# Side-chain substitutions in a minibinder against a YbjN domain protein

The target is a YbjN domain-containing protein from a Cyclobacteriaceae bacterium, and the sequence used may represent a single domain of it. Its binding site is formed mostly by helices rich in charged residues, with some nonpolar surface and an adjoining strand and loops.

Target sequence: MKVVEIVKAYAESIEAKYSSYDETKAAVIVPIGQHRHQTVLAELRNINGVPYISLTSKISNKEAIKDKDIYERQKNLLFGKLVIEKDYLEIRAYLENTMSHDLIKEVFNEIAAFADIYEKKYTGKDIF

Starting binder, a three-helix design of 63 residues: METLREDMRDYYREIGRDGILETLKIMSPRFAKRFLRFLFEAFEDYPDYAEQLREIAEILARR

The predicted pose of the binder on its target:
């Protein structure tokens, strides 16, 4: 399973722009209503010697997280998990080799939609 | 439970009926149904919003 092929298939299915950085990374810019956009990054990762493709989208800087609501917001996700990596709150999911193209689209859809909802919640209540 | 309902109400009020429709038109029918279920739950005590959501659901069902 190649990162760029997965991103290209999804991007073409929604008529969105995508870019390939290299053999291990590609991103799609998912259009959201009201002229909003949410970027989903696909990365080839190695976990205990086993390759996986992760899908990630940023929600906010970690400093915008003020409470335990992360735990409650985690409950809404079927595929993704809320993670803090470096200085960012992100939503991330790992693709399994047996997932169909339709199921992979579900994961992309969840990541993009909920990253935008949570970004609005964490950043939209404060001006910047 | 209440956190999600508040999140979904805030989101819908921000991007509106047309924004939700634009978003869900590009998404799979299965995801759109799940997203709408969250919205219907968030607005179960608001009949005017429930009517808007039903219209969205009907439009998406025709694709």
């Amino acid at each position: 399973m190649k990162v760029v092929e997965i991103v290209k298939a999804y991007a073409e299915s929604i008529e969105a722009k995508y870019s390939s950085y290299d053999e291990t990374k590609a991103a799609v810019i998912v259009p959201i209503g009201q002229h909003r956009h949410q970027t989903v990054l696909a990365e080839l990762r190695n976990i205990n010697g086993v390759p996986y493709i992760s899908l990630t989208s940023k929600i906010s800087n970690k400093e915008a997280i003020k409470d335990k609501d992360i735990y409650e917001r985690q409950k809404n996700l079927l595929f993704g998990k809320l993670v803090i990596e470096k200085d960012y709150l992100e939503i991330r999911a790992y693709l399994e080799n047996t997932m169909s193209h339709d199921l992979i689209k579900e994961v992309f859809n969840e990541i993009a939609a909920f990253a935008d909802i949570y970004e609005k919640k964490y950043t939209g209540k404060d001006i910047f | 439970m209440e956190t999600l309902r508040e999140d979904m109400r805030d989101y819908y009020r921000e991007i509106g009926r047309d924004g939700i429709l634009e978003t869900l038109k590009i998404m799979s029918p299965r995801f759109a149904k799940r997203f709408l279920r969250f919205l219907f739950e968030a607005f179960e005590d608001y009949p005017d919003y429930a009517e808007q959501l039903r219209e969205i659901a009907e439009i998406l069902a025709r694709r």

All structures and binding outcomes here are computed, and none has been measured. Each mutant is compared with the baseline, the best design up to that point.

## 1. Mutant S28D

S28D is predicted to be deleterious. Ser28, in the loop before the binder's third helix, hydrogen bonds to target Glu106. Aspartate bonds to target Asn109 instead but places its negative charge beside Glu106, so repulsion is a likely cost.

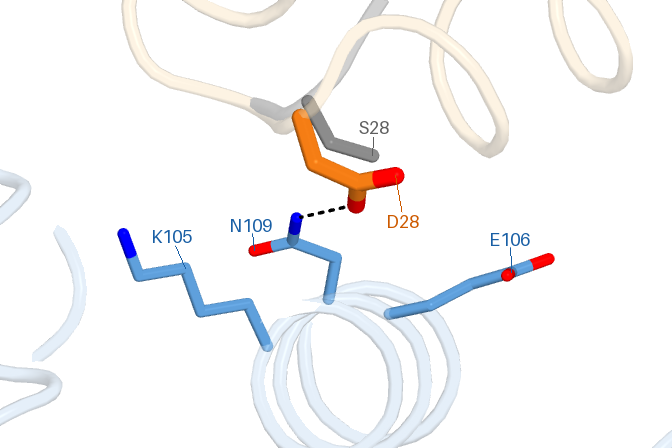
S28D beside target Lys105, Glu106 and Asn109, with the old side chain in gray, the new one in orange and target residues in blue. Here and below, any dashes link polar atoms that lie close in one sampled model; a bond that most other predictions lack is treated as absent in the text.

## 2. Mutant E14S

The modelled interface improves with E14S. Glu14, in the binder's first helix, forms a salt bridge with target Lys120; serine stays against that lysine and hydrogen bonds to it. A short polar group may serve as well while being less costly to hold still. This mutant becomes the baseline.

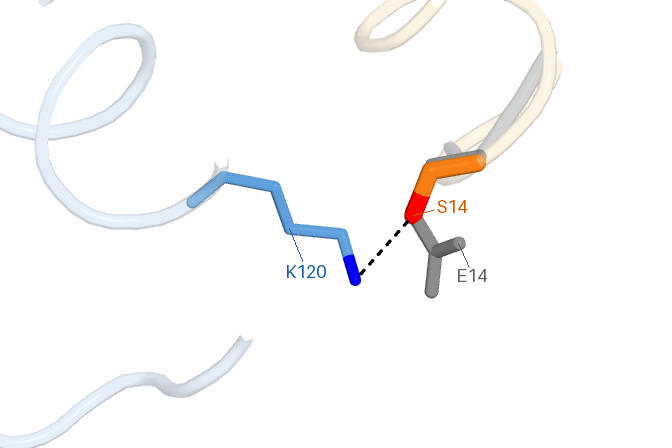
E14S with target Lys120.

## 3. Mutant S28L

S28L is expected to hurt. In the current baseline, the binder's Ser28 only grazes the target, whereas leucine lies against target Asp102, Lys105 and Glu106. The added contact probably fails to pay because it covers charged residues with a nonpolar group.

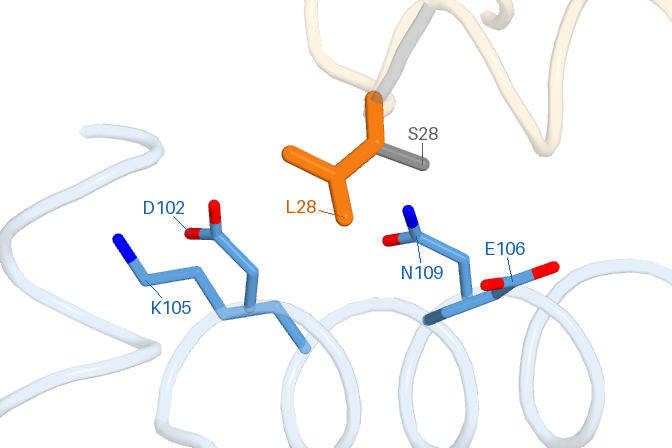
S28L among target Asp102, Lys105, Glu106 and Asn109.

## 4. Mutant F31H

F31H is predicted to destabilize the complex severely. Phe31, in the binder's third helix, sits against target Asn109, Glu110, Ala113 and Phe114. With histidine, the binder cannot be placed reliably, suggesting that a smaller, more polar ring does not suit this partly nonpolar patch.

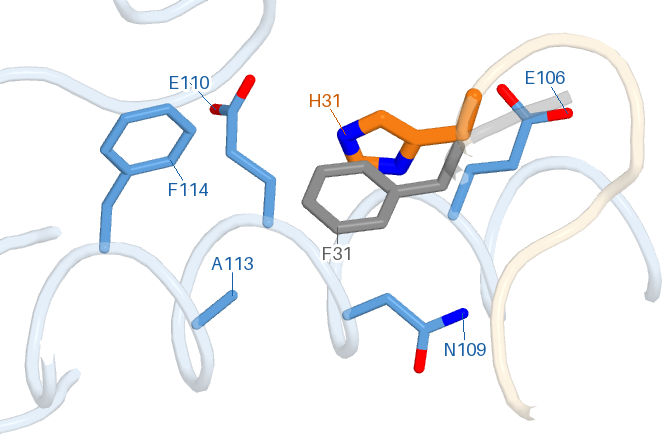
F31H with target Glu106, Asn109, Glu110, Ala113 and Phe114.

## 5. Mutant R34A

With R34A, the modelled interface deteriorates. Arg34, in the binder's third helix, forms a salt bridge with target Glu110, hydrogen bonds to the Asn76 backbone and rests on Leu78. Alanine makes no lasting contact, presumably for lack of reach and charge, and the binder's Phe31 also loses touch with target Phe114.

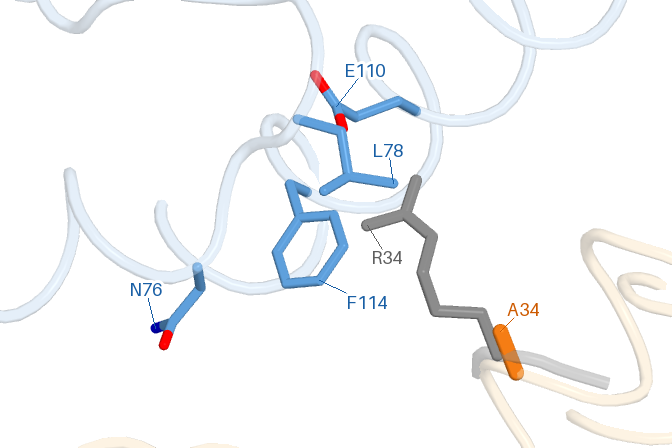
R34A near target Asn76, Leu78, Glu110 and Phe114.

## 6. Mutant Y11I

Y11I is predicted to be strongly deleterious. Tyr11, in the binder's first helix, hydrogen bonds to target Asp116 and lies across Asp116, Ile117 and Lys120. The mutant yields no dependable model of the complex. Isoleucine removes both ring and hydroxyl, so either loss could be responsible.

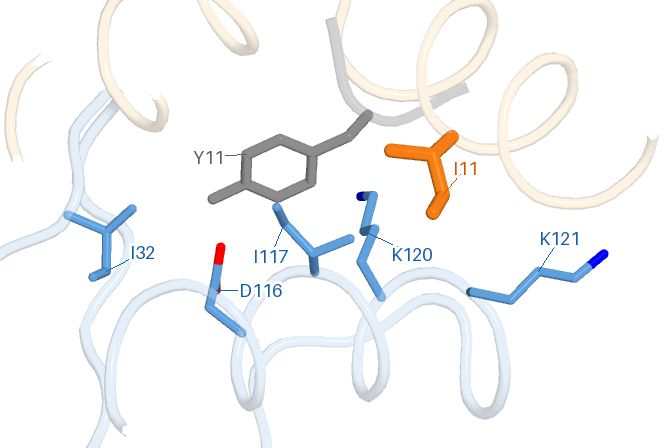
Y11I with target Ile32, Asp116, Ile117, Lys120 and Lys121.

## 7. Mutant F38N

F38N is predicted to be neutral. Phe38, in the binder's third helix, rests on target Phe114, which asparagine scarcely reaches. Binder Met8 and Phe31 also lose contact with target Ile117 and Phe114, respectively, and the contacts do not explain why these losses are tolerated. The baseline keeps Phe38.

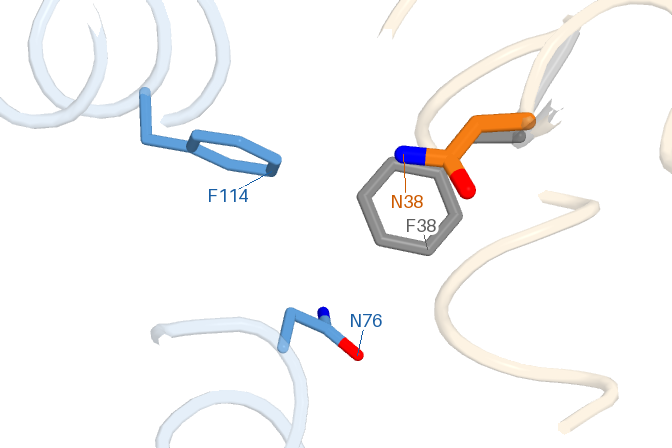
F38N beside target Asn76 and Phe114.

## 8. Mutant R34F

R34F is expected to hurt binding. Phenylalanine preserves the binder's packing on target Leu78 but gives up arginine's bonds to Glu110 and the Asn76 backbone. Since both alanine and phenylalanine fall short, arginine's charged, hydrogen-bonding tip appears to supply something that bulk cannot.

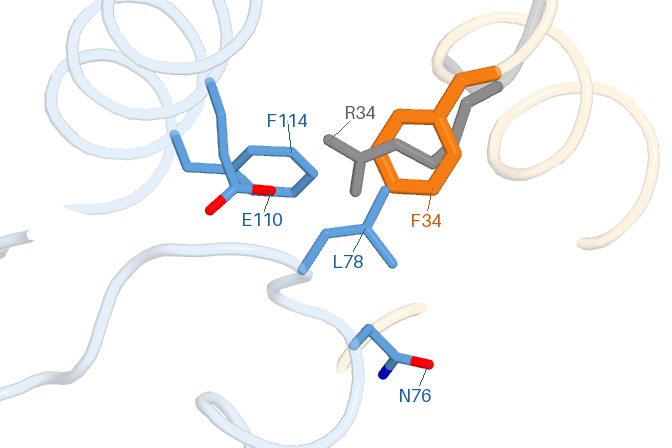
R34F near target Asn76, Leu78, Glu110 and Phe114.

## 9. Mutant S28P

The modelled interface deteriorates sharply with S28P. The binder's Ser28 hardly meets target Lys105, Glu106 and Asn109, yet proline leaves the whole binder's placement uncertain. Lost contacts cannot readily explain this. Proline restricts the backbone and lacks an amide hydrogen, so it may distort the loop.

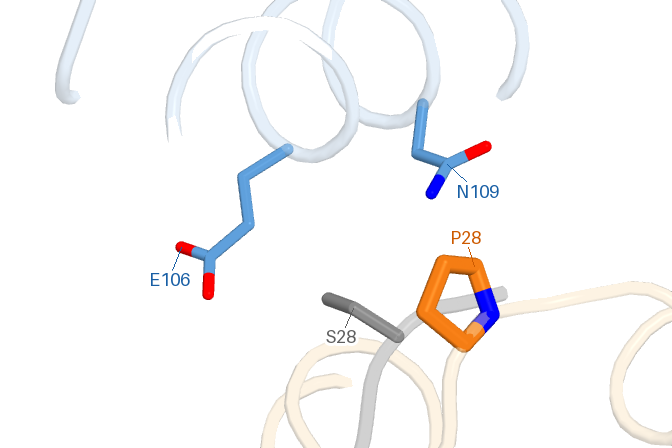
S28P beside target Glu106 and Asn109.

## 10. Mutant I15M

I15M is predicted to stabilize the complex. Ile15, in the binder's first helix, touches only target Gln34. Methionine extends across Gly33, Gln34 and Arg36, and its backbone hydrogen bonds to Gln34. The longer, unbranched side chain seems to follow this strand and loop more closely. Met15 joins Ser14 in the baseline.

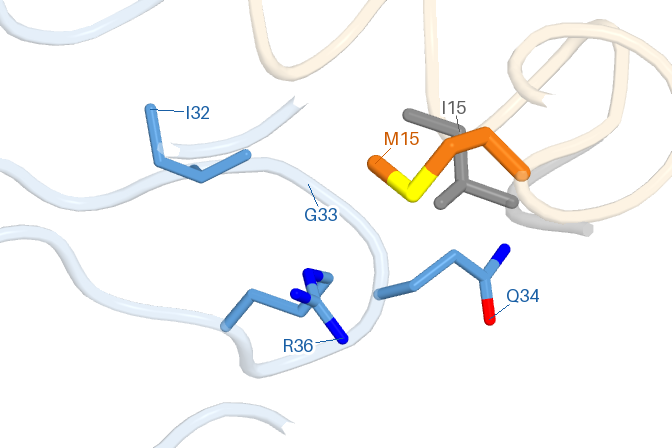
I15M along target Ile32, Gly33, Gln34 and Arg36.

## 11. Mutant I26V

I26V leaves the modelled interface about as good as before. Ile26, in the binder's second helix, contacts target Ile14 and Pro31. The shorter valine retains Ile14, while binder Phe31 gains contact with target Glu106. Reaching Pro31 appears dispensable, but the substitution is not carried forward.

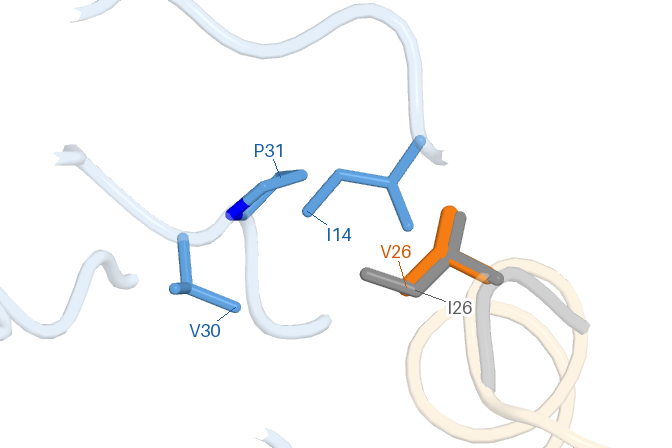
I26V with target Ile14, Val30 and Pro31.

## 12. Mutant T23F

T23F is predicted to destabilize the complex. Thr23, in the binder's second helix, packs against target Ile32 and hydrogen bonds to the Gly33 backbone. Phenylalanine keeps Ile32 and reaches Ala113 but cannot form that bond. Binder Met15 and Glu22 also lose their hydrogen bonds to target Gln34, suggesting that the bulky ring disturbs the local fit.

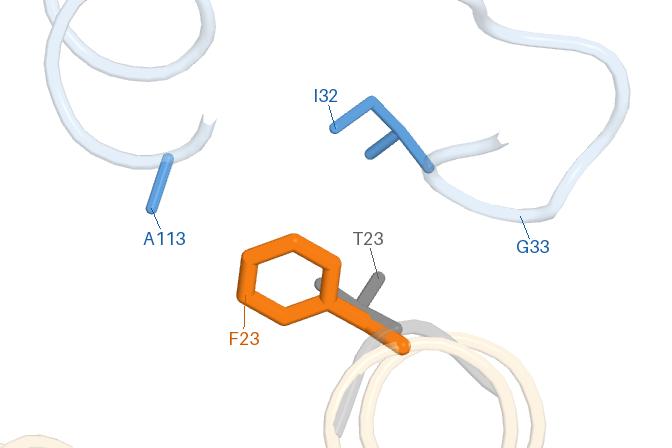
T23F near target Ile32, Gly33 and Ala113.

## 13. Mutant F31N

F31N is expected to hurt badly. Replacing the binder's ring with a small polar amide leaves no trustworthy bound arrangement. As with histidine, the likely problem is poor coverage of the surface around target Ala113 and Phe114.

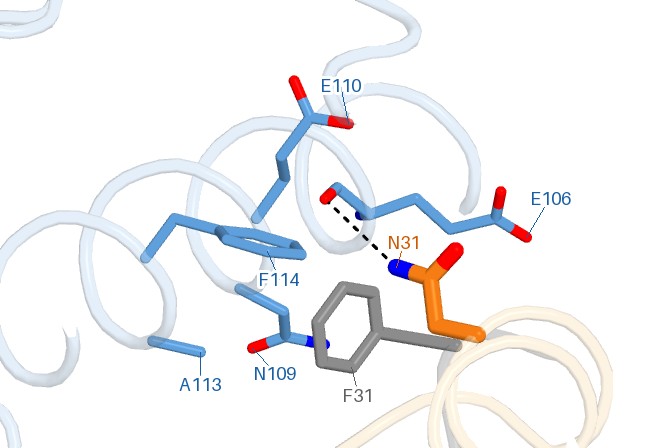
F31N with target Glu106, Asn109, Glu110, Ala113 and Phe114.

## 14. Mutant D7G

For D7G, the predicted effect is strongly deleterious. Asp7, in the binder's first helix, forms salt bridges with target Arg73 and Lys121 and packs against the lysine. With glycine, no convincing complex emerges. Charge, packing and helix stability may all suffer, and this mutant cannot separate them.

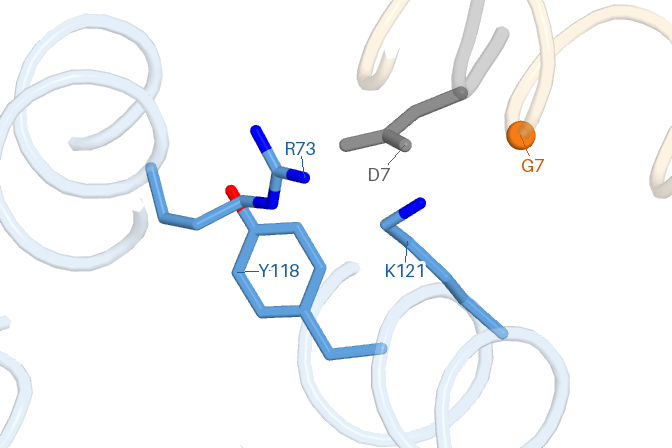
D7G near target Arg73, Tyr118 and Lys121.

## 15. Mutant F31L

F31L is predicted to destabilize the complex greatly. Leucine is nonpolar, like the binder's phenylalanine, yet its position against target Ala113 and Phe114 cannot be modelled with confidence. Together with histidine and asparagine, this suggests that the site needs a large, flat, nonpolar ring.

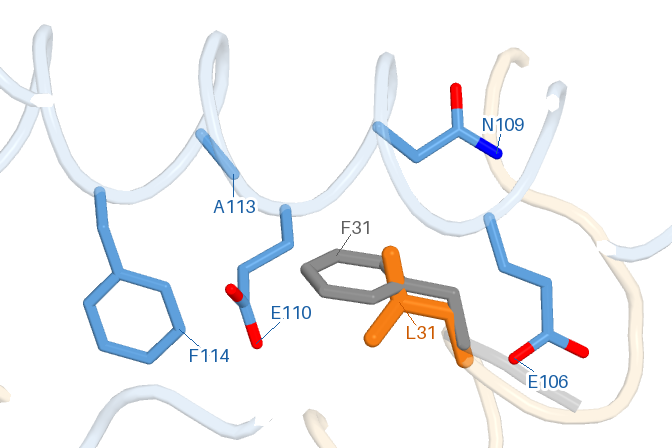
F31L with target Glu106, Asn109, Glu110, Ala113 and Phe114.

## 16. Mutant D7I

D7I is predicted to be beneficial. Isoleucine gives up aspartate's salt bridges and packs against target Arg73 and Lys121, whose long side chains offer nonpolar surface. Binder Asp10 loses its salt bridge to Lys121, but the chain's start makes new contacts: Met1 with target Asp69, and Glu2 with Arg73 and Lys121.

Glycine's poor showing therefore probably reflects lost packing or helix stability more than lost charge. Ile7 enters the baseline.

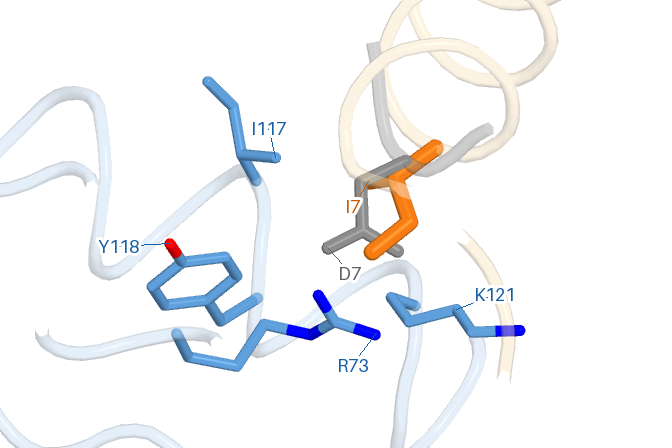
D7I among target Arg73, Ile117, Tyr118 and Lys121.

## 17. Mutant E22R

E22R is expected to make little difference. Glu22, in the binder's second helix, touches target Gly33. Arginine also reaches Gln34, but binder Met15 loses its hold on both and meets target Ile32 instead. The gains and losses may cancel, and the baseline keeps Glu22.

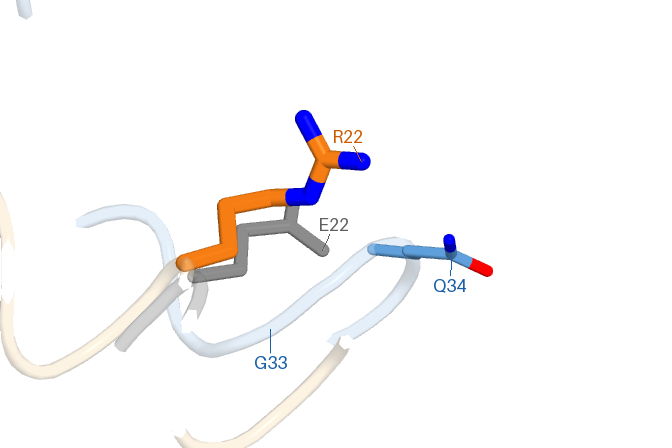
E22R beside target Gly33 and Gln34.

## 18. Mutant E22D

The predicted effect of E22D is neutral. Aspartate preserves the binder's charge but only brushes target Gly33. With both shortening and charge reversal tolerated, this side chain seems to contribute little. The baseline is unchanged.

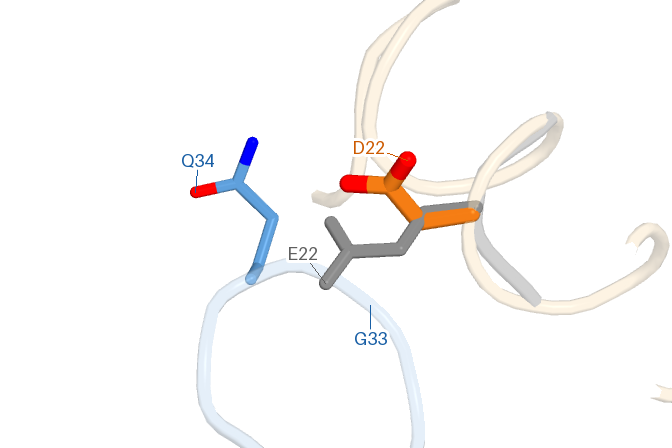
E22D beside target Gly33 and Gln34.

## The best design and what the target favors

The best design carries D7I, E14S and I15M. It is predicted to be far better than the starting binder, and its interface is modelled with confidence.

Final sequence: METLREIMRDYYRSMGRDGILETLKIMSPRFAKRFLRFLFEAFEDYPDYAEQLREIAEILARR

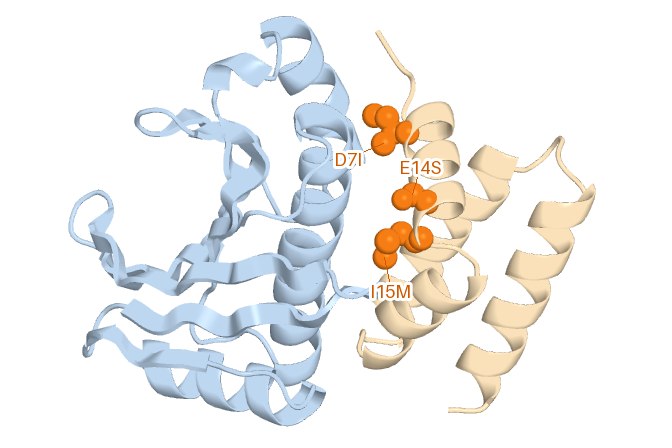
The whole final complex, with the target in pale blue, the binder in pale orange and side chains that differ from the start as orange spheres.

The predictions favor aromatic anchors against the target's last helix: binder Phe31 at Ala113 and Phe114, and Tyr11 at Asp116, Ile117 and Lys120. Around them, they favor Arg34 pairing with target Glu110, Thr23 bonding to the Gly33 backbone and a flexible Met15 along Gly33, Gln34 and Arg36. The target's basic residues need not all meet acidic partners, since nonpolar Ile7 is preferred at Arg73 and Lys121, and small, polar Ser14 at Lys120.

Binder positions 22, 26 and 38 tolerate the substitutions tried. The predictions argue against replacing the aromatic anchors with smaller side chains, removing the charge at 34, or placing glycine at 7 or a bulky ring at 23. At 28, near target Glu106, they favor keeping serine and avoiding negative charge, nonpolar bulk and proline.